A nanobody against a carrier domain-containing protein

How can one binder cover greasy side chains while also satisfying the polar groups between them? That is the problem at this largely helical site on a carrier domain-containing protein from Pseudomonadota. Alanine, isoleucine and valine lie beside glutamine and acidic residues, which give up hydrogen bonds to water when they are buried.

Target sequence: MEPKQLVDALIAIIGQIQTDSELECPPLTGATKPVGAVPEFDSKVWPVATTILATEINVPIPDDVNIFIDETTKAPRSIEEIAVFVCELQKKQGEKQAAA

Starting nanobody: QLQLVETGGGLVKPGGSLRLSCVVSGFNSGPYPMAWVRQAPGKELEWVSSISMFGLTTYYEDSVKGRFTISTDNAKNTLYLQMSSLKPEDTAVYYCARPKGLLSPEYYWGQGTQVTVSS

This is the structural model for those sequences.
């Protein structure tokens, strides 16, 4: 899956979560950092958003992987950075299956 | 208010086919992950099939794999279950289910549609 398709999916997922929670949602773009920019988008919500994305693209994302924050730098990722990160996970999974 | 309405059930001979539909109407109708669940007479609810929020991934209970196909038409807010090679053990009331919200453990359910597979 291309990063642009993942950006669109993430925007739709985050938007629907905000609607379901009756929370405001700012206009979302690839530059948006969900942690910080999206109201109440915290650690209670991250697993739900991650699971929905993983299910949709059929790419397992381990429970110890945080797609929203770079755990090394503690910096929030933009939606585009999340999409690139997930694409790299998808590539690594494909390489492991081909090598096995 | 949100409603789920199943249609397409009926009486069919073994080996026959049916297509079930579930029309979702009301506020905030989608997209969501959705599921088909069935209940045979005197039995507990049994999960049959699920589809992801945008329809890209589908899941099936082992006994229906290869015979049933779940799909969505998000433009029509409709969930489908195409059933083929039907067996008497598929006899049940079939329900569609949708989460009340992406963060909610609770579901909206339809009224169900009866499928009877008999000679």
């Amino acid at each position: 899956m291309e990063p642009k398709q993942l950006v669109d999916a993430l925007i739709a997922i985050i938007g629907q979560i905000q609607t379901d929670s009756e929370l405001e949602c700012p206009p979302l773009t690839g530059a948006t950092k969900p942690v910080g920019a999206v109201p109440e988008f915290d650690s209670k919500v991250w697993p739900v958003a991650t699971t929905i994305l993983a299910t949709e693209i059929n790419v397992p994302i381990p429970d110890d992987v945080n797609i929203f924050i770079d755990e090394t730098t503690k910096a929030p990722r933009s939606i585009e950075e999340i999409a690139v990160f997930v694409c790299e996970l998808q590539k690594k999974q494909g390489e492991k299956q081909a090598a096995a | 208010q949100l409603q789920l309405v199943e249609t397409g059930g009926g009486l069919v001979k073994p080996g026959g086919s049916l297509r079930l539909s579930c029309v979702v109407s009301g506020f905030n109708s989608g997209p969501y992950p959705m599921a088909w669940v069935r209940q045979a007479p005197g039995k507990e609810l049994e999960w049959v099939s699920s589809i992801s929020m945008f329809g890209l991934t589908t899941y099936y209970e082992d006994s229906v794999k290869g015979r049933f196909t779940i799909s969505t038409d998000n433009a029509k807010n409709t969930l489908y279950l195409q059933m083929s090679s039907l067996k008497p053990e598929d006899t049940a009331v079939y329900y569609c289910a949708r989460p009340k919200g992406l963060l909610s453990p609770e579901y909206y359910w339809g009224q169900g549609t009866q499928v009877t597979v008999s000679s």

Every structure and outcome here comes from a computer prediction of the interface, not from measurement. Numbering is sequential along each chain and follows no antibody scheme. Residues belong to the binder unless assigned to the target.

At the start, the binder's CDR1 loop meets target Gln16 and Asp20, CDR2 surrounds target Glu56 and reaches the nonpolar patch around target Ile13, and CDR3 lies against target Ile17, Val48 and Ile52. Each mutant is made from, and compared with, the template, meaning the best design so far.

1. Q: What does tyrosine 59 to leucine do in CDR2? A: Computed binding is about unchanged, and the template stays. Tyr59 rests against target Thr55, whereas Leu59 has no lasting contact with the target, and Ser52 also stops packing against that threonine. This packing appears to contribute little overall.

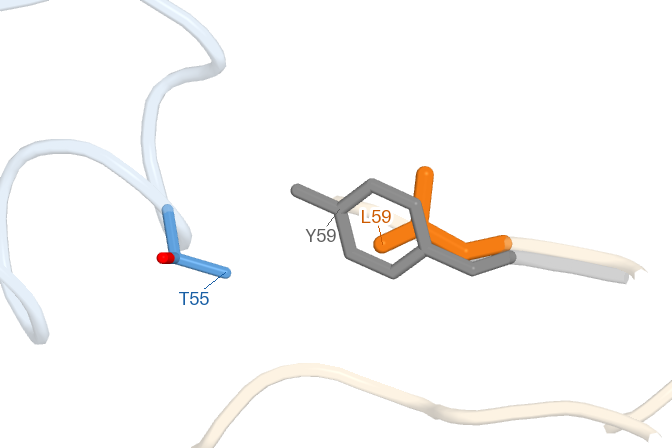
Tyrosine 59 to leucine beside target Thr55, with the old side chain in gray, the new one in orange and the target in blue. Here and below, any dashes link polar atoms that lie close in one sampled model; the text follows the consensus of the predictions, so the two can differ.

2. Q: How does tyrosine 59 to proline fare? A: It scores below the template and is set aside. Where Tyr59 touches target Thr55, the proline mutant cannot be placed reliably on the target. Since leucine gives up the same contact harmlessly, the likelier trouble is proline's ring, which restricts the backbone and removes its amide hydrogen.

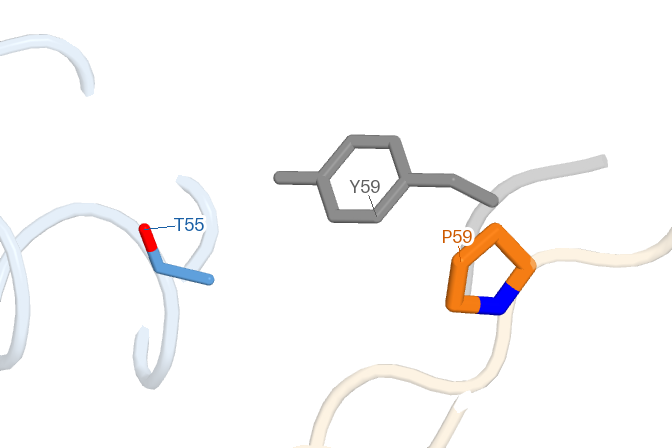
Tyrosine 59 to proline, with target Thr55.

3. Q: What follows from phenylalanine 54 to proline in CDR2? A: Computed binding goes down sharply, so the mutation is dropped. Phe54 lies against target Ala9, Ala12, Ile13 and Glu56, and its backbone hydrogen-bonds to that glutamate. The mutant has no dependable bound arrangement to inspect, but proline cannot donate a backbone hydrogen bond and may also distort the loop.

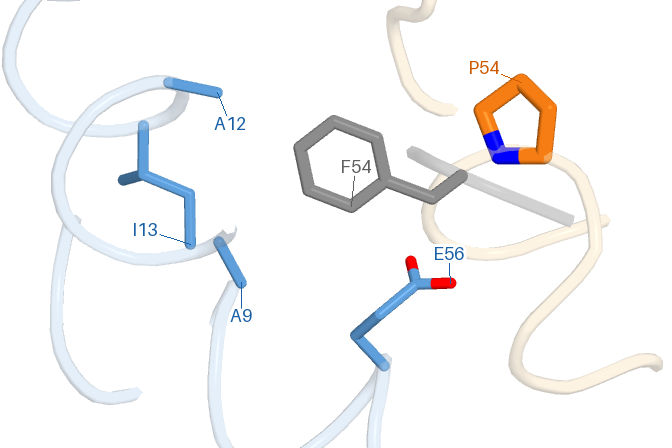
Phenylalanine 54 to proline, overlaid on the template's pose, with target Ala9, Ala12, Ile13 and Glu56.

4. Q: What is the effect of threonine 57 to lysine in CDR2? A: The mutant is a far poorer predicted binder, and Thr57 stays. Threonine hydrogen-bonds to the backbone of target Thr55 and Glu56 and touches target Asn58. With lysine, the binder's placement becomes uncertain. A long, charged chain probably cannot replace a short polar group so close to the target's backbone.

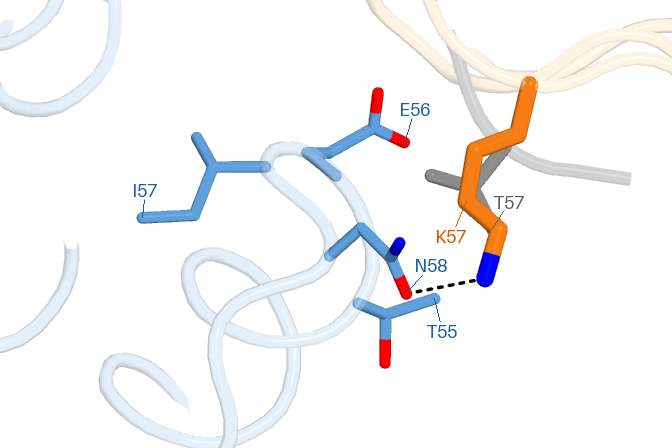
Threonine 57 to lysine, with target Thr55, Glu56, Ile57 and Asn58.

5. Q: How does phenylalanine 54 to leucine compare? A: It scores far above the template and takes its place. Leu54 no longer touches target Ile13, but keeps the packing on target Ala9, Ala12 and Glu56 and the backbone bond to the glutamate. Elsewhere, the Pro31 backbone gains a hydrogen bond to target Gln16, and Leu102 settles against target Asp20. Asn28 loses its bonds to both of those target residues, and Tyr32 its bond to the glutamine. The smaller hydrophobic side chain may let the loops seat more comfortably.

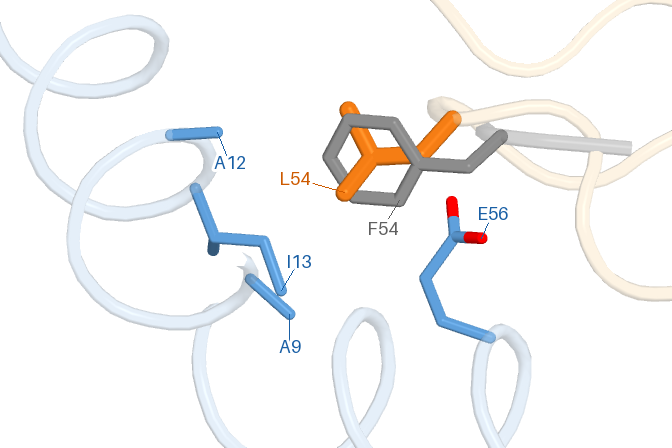
Phenylalanine 54 to leucine, with target Ala9, Ala12, Ile13 and Glu56.

6. Q: What happens with lysine 100 to asparagine in CDR3? A: Computed binding goes up, and Asn100 joins Leu54 in the template. Lys100 only grazes target Asp20, and Asn100 has no consistent partner on the target. The contacts do not explain the gain, though an effect on the loop's own shape is possible.

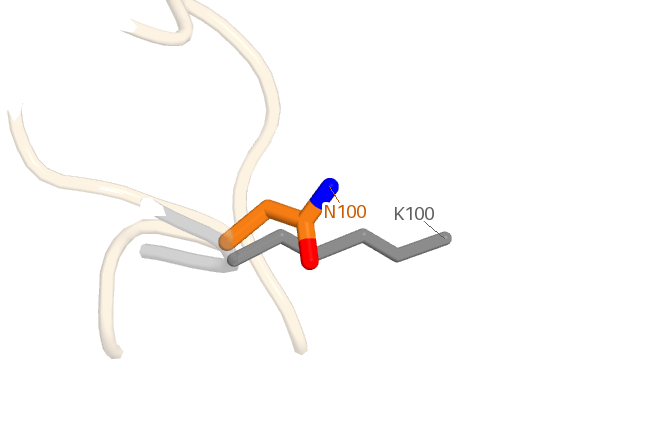
Lysine 100 to asparagine, with no target residue near enough to be drawn.

7. Q: What does serine 52 to glutamate do in CDR2? A: This mutant scores far below the template and is discarded. Ser52 fits against target Thr55 and Glu56 and hydrogen-bonds to the latter. No trustworthy pose emerges for the mutant. Replacing a small hydroxyl with a larger, negative group plausibly both crowds and repels the target's glutamate.

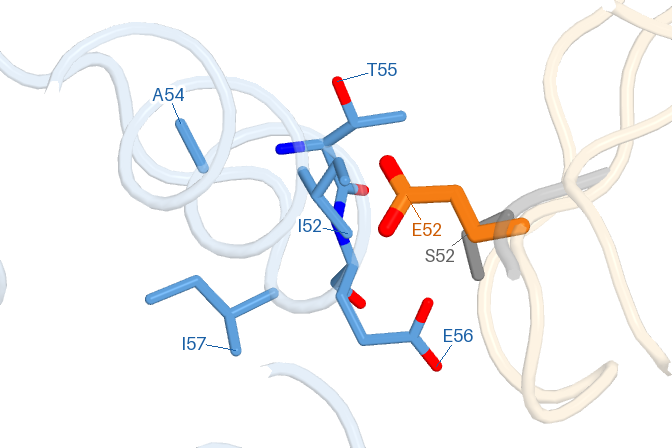
Serine 52 to glutamate, overlaid on the template's pose, with target Ile52, Thr55 and Glu56 among the residues drawn.

8. Q: How does tyrosine 32 to glutamine fare in CDR1? A: Computed binding goes down steeply, and Tyr32 stays. Both side chains hydrogen-bond to target Asp20, but only tyrosine also packs against it. Pro31 loses its bond and packing with target Gln16, and Met53 trades target Ile52 for target Ala12. New hydrogen bonds from Asn28 to target Gln16 and Asp20 do not make up the difference, suggesting that the ring helps position its neighbours.

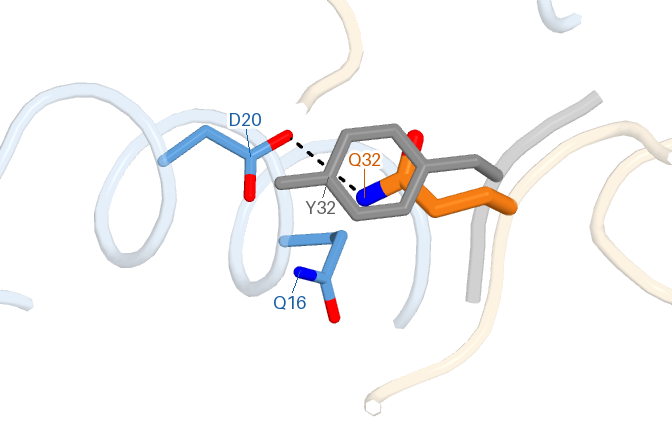
Tyrosine 32 to glutamine, with target Gln16 and Asp20.

9. Q: What comes of threonine 57 to proline? A: The result is a much poorer predicted binder, which is not kept. In this template, Thr57 bonds to the backbone of target Glu56 and leans on target Asn58. The mutant's position on the target is unresolved. Proline has no side-chain donor to make that bond and may bend CDR2 out of shape.

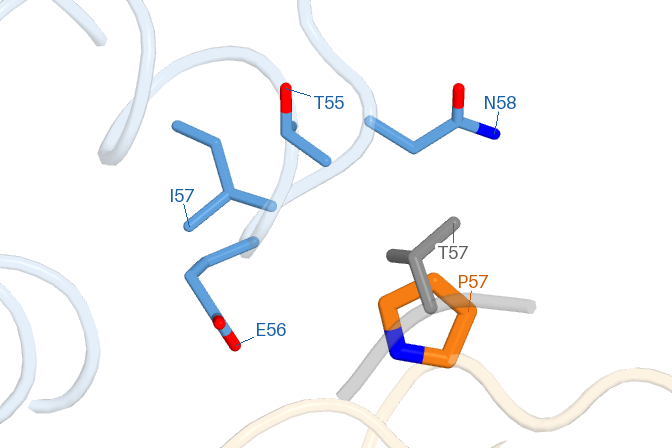
Threonine 57 to proline, with target Thr55, Glu56, Ile57 and Asn58.

10. Q: What is the effect of proline 31 to leucine in CDR1? A: It scores about level with the template, which retains Pro31. Leucine preserves the backbone hydrogen bond to target Gln16 but lacks proline's packing against that residue. The side-chain contact therefore seems dispensable.

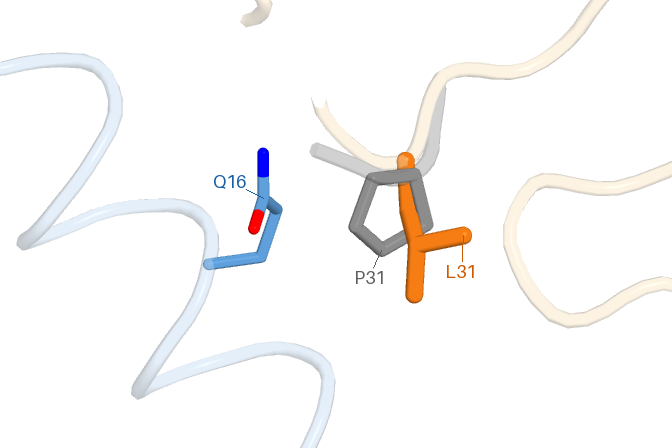
Proline 31 to leucine, with target Gln16.

11. Q: How does leucine 54 to arginine compare? A: It scores far below the template, so Leu54 remains. Arg54 keeps leucine's contacts with target Ala9, Ala12 and Glu56 and reaches target Asp8 as well. Meanwhile, Tyr32 replaces Pro31 against target Gln16, and Leu102 stops packing on target Asp20. Holding a charged group over a nonpolar patch may cost more than the nearby acids repay.

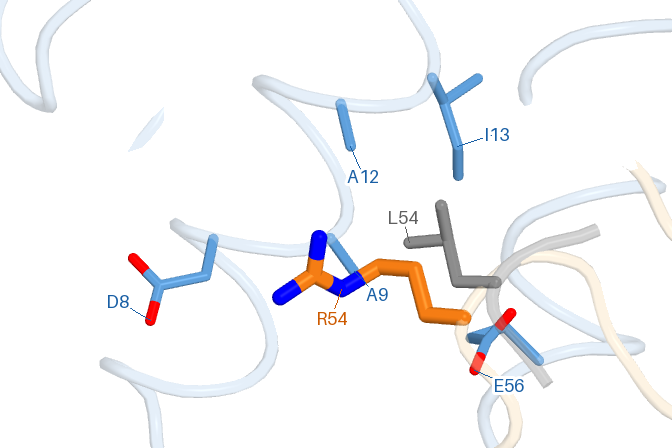
Leucine 54 to arginine, with target Asp8, Ala9, Ala12, Ile13 and Glu56.

12. Q: What happens with threonine 57 to asparagine? A: Computed binding holds roughly steady, and the template is unchanged. Asn57 keeps the hydrogen bond to the backbone of target Glu56, while its packing shifts from target Asn58 to that glutamate. Set beside lysine and proline, this suggests that the position needs a compact hydrogen-bond donor.

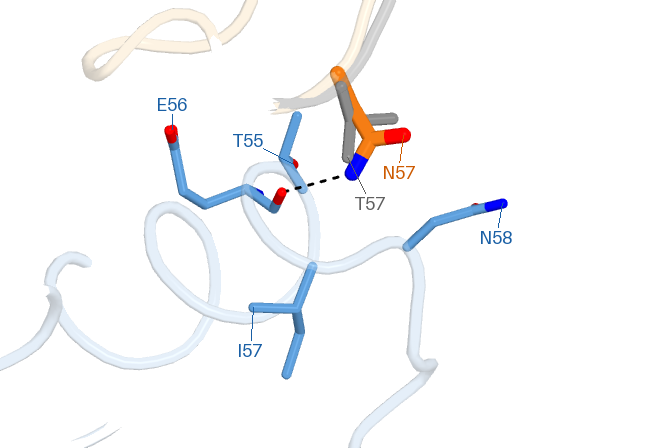
Threonine 57 to asparagine, with target Thr55, Glu56, Ile57 and Asn58.

13. Q: What does leucine 56 to arginine do in CDR2? A: It makes a far poorer predicted binder and is dropped. Like leucine, Arg56 packs against target Glu56 and bonds to it through the backbone, and it also touches target Met1. Asn28 gains a bond to target Gln16, but Pro31 loses its packing there, and Tyr59 loses a bond to the backbone of target Thr55. These modest shifts do not clearly account for so large a fall.

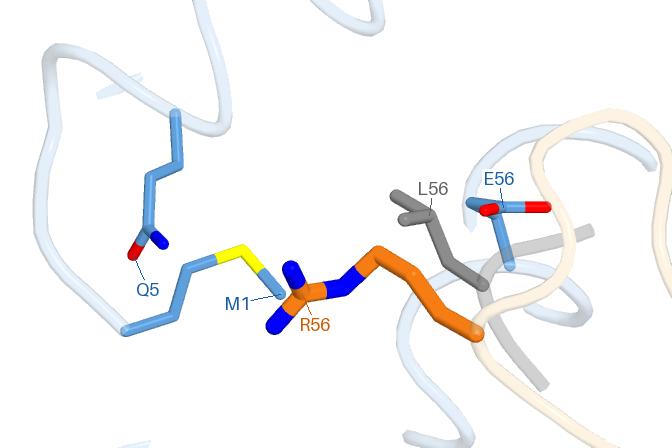
Leucine 56 to arginine, with target Met1, Gln5 and Glu56.

14. Q: What follows from tyrosine 59 to threonine? A: The mutant is a better predicted binder and becomes the template, retaining Leu54 and Asn100. Before the mutation, Tyr59 packs against target Thr55 and bonds to its backbone; Thr59 makes no persistent target contact. The contacts leave the gain unexplained. Threonine may suit the local backbone better than leucine or proline, although those mutants come from an earlier template.

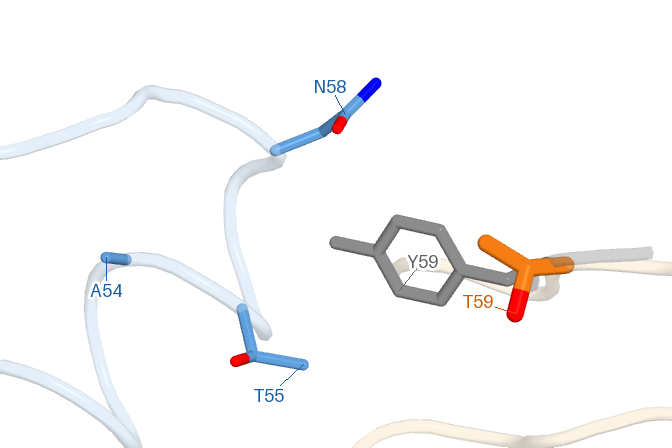
Tyrosine 59 to threonine, with target Ala54, Thr55 and Asn58.

15. Q: How does leucine 103 to phenylalanine fare in CDR3? A: Computed binding is essentially the same, and Leu103 stays. Leucine touches target Val48, while the larger ring also reaches target Ile17 and Val45. This hydrophobic patch apparently accepts either side chain without rewarding the wider coverage.

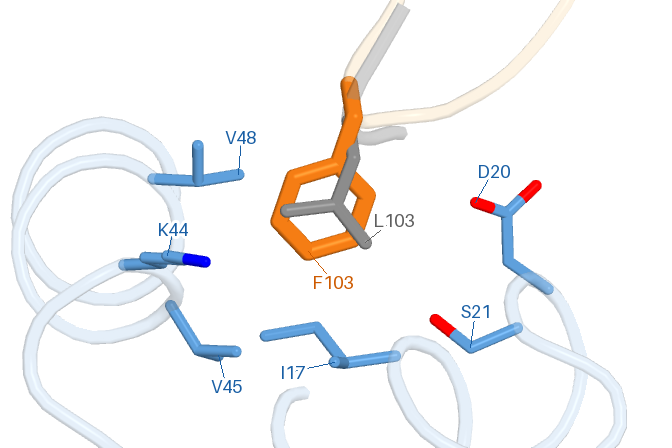
Leucine 103 to phenylalanine, with target Ile17, Val45 and Val48 among the residues drawn.

16. Q: What does tyrosine 32 to glutamine do now that the template carries Thr59? A: It scores below the template and is not kept. Gln32 again holds the hydrogen bond to target Asp20 without tyrosine's packing. Asn28 gains a bond to that aspartate, but Leu102 stops packing on it, Pro31 loses its bond to target Gln16, and Met53 shifts from target Ile52 to target Ala12. The similar pattern supports a positioning role for the ring.

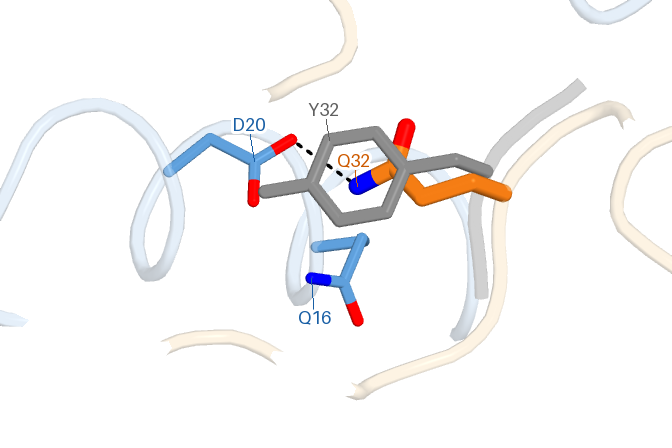
Tyrosine 32 to glutamine, beside target Gln16 and Asp20.

17. Q: What comes of tyrosine 32 to leucine? A: Computed binding goes down a long way, and the template keeps Tyr32. In place of tyrosine's bond and packing with target Asp20, Leu32 merely brushes target Gln16 and Asp20. Although Asn28 gains a bond to the aspartate, Pro31 loses its bond to the glutamine, Ser52 leaves target Thr55, and Met53 leaves target Ile52. Hydrophobic bulk alone seems a poor substitute for a ring bearing a hydroxyl.

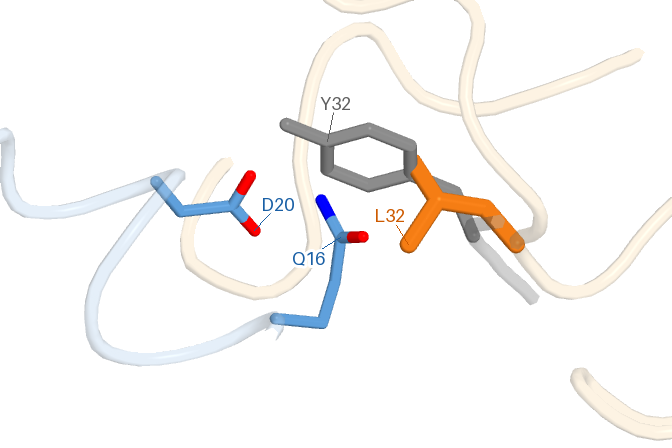
Tyrosine 32 to leucine, with target Gln16 and Asp20.

The best design overall is mutant 14, which combines phenylalanine 54 to leucine, lysine 100 to asparagine and tyrosine 59 to threonine. It scores far above the starting nanobody, and its interface is predicted with confidence.

Final sequence: QLQLVETGGGLVKPGGSLRLSCVVSGFNSGPYPMAWVRQAPGKELEWVSSISMLGLTTTYEDSVKGRFTISTDNAKNTLYLQMSSLKPEDTAVYYCARPNGLLSPEYYWGQGTQVTVSS

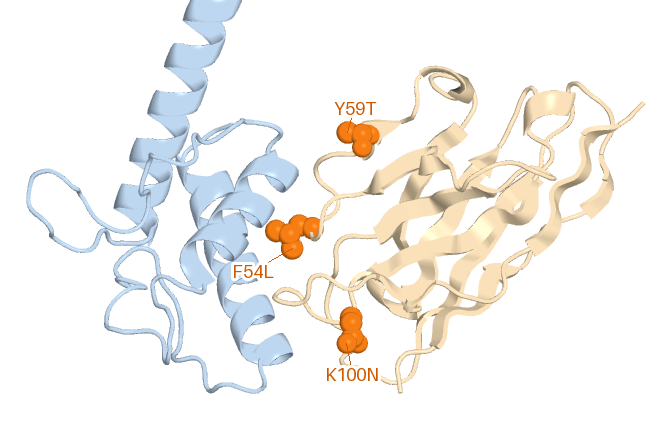
The final complex, with the target in pale blue, the binder in pale orange and the side chains that differ from the start as orange spheres.

The predictions favor a binder whose CDR2 cradles target Glu56 with neutral hydrogen-bond donors: the Ser52 hydroxyl and the backbone of Met53, Leu54, Gly55 and Leu56. Position 54 does best with a medium-sized hydrophobic side chain against target Ala9 and Ala12, and position 57 with a compact polar one, threonine or asparagine, that reaches the target's backbone. In CDR1, tyrosine is favored at position 32, where it both bonds to and packs against target Asp20.

Met53 and Leu102 cover the target's isoleucines in the modelled complex, though neither is varied here. Position 103 accepts leucine or phenylalanine, and position 31 proline or leucine. Thr59 and Asn100 are favored even without lasting target contacts.

The predictions argue against proline at positions 54, 57 and 59, glutamate at 52, and glutamine or leucine at 32. They also disfavor long, positive side chains at 54, 56 and 57, however inviting the target's nearby acids look. What they reward around this glutamate is neutral hydrogen bonding flanked by close-fitting hydrophobic side chains.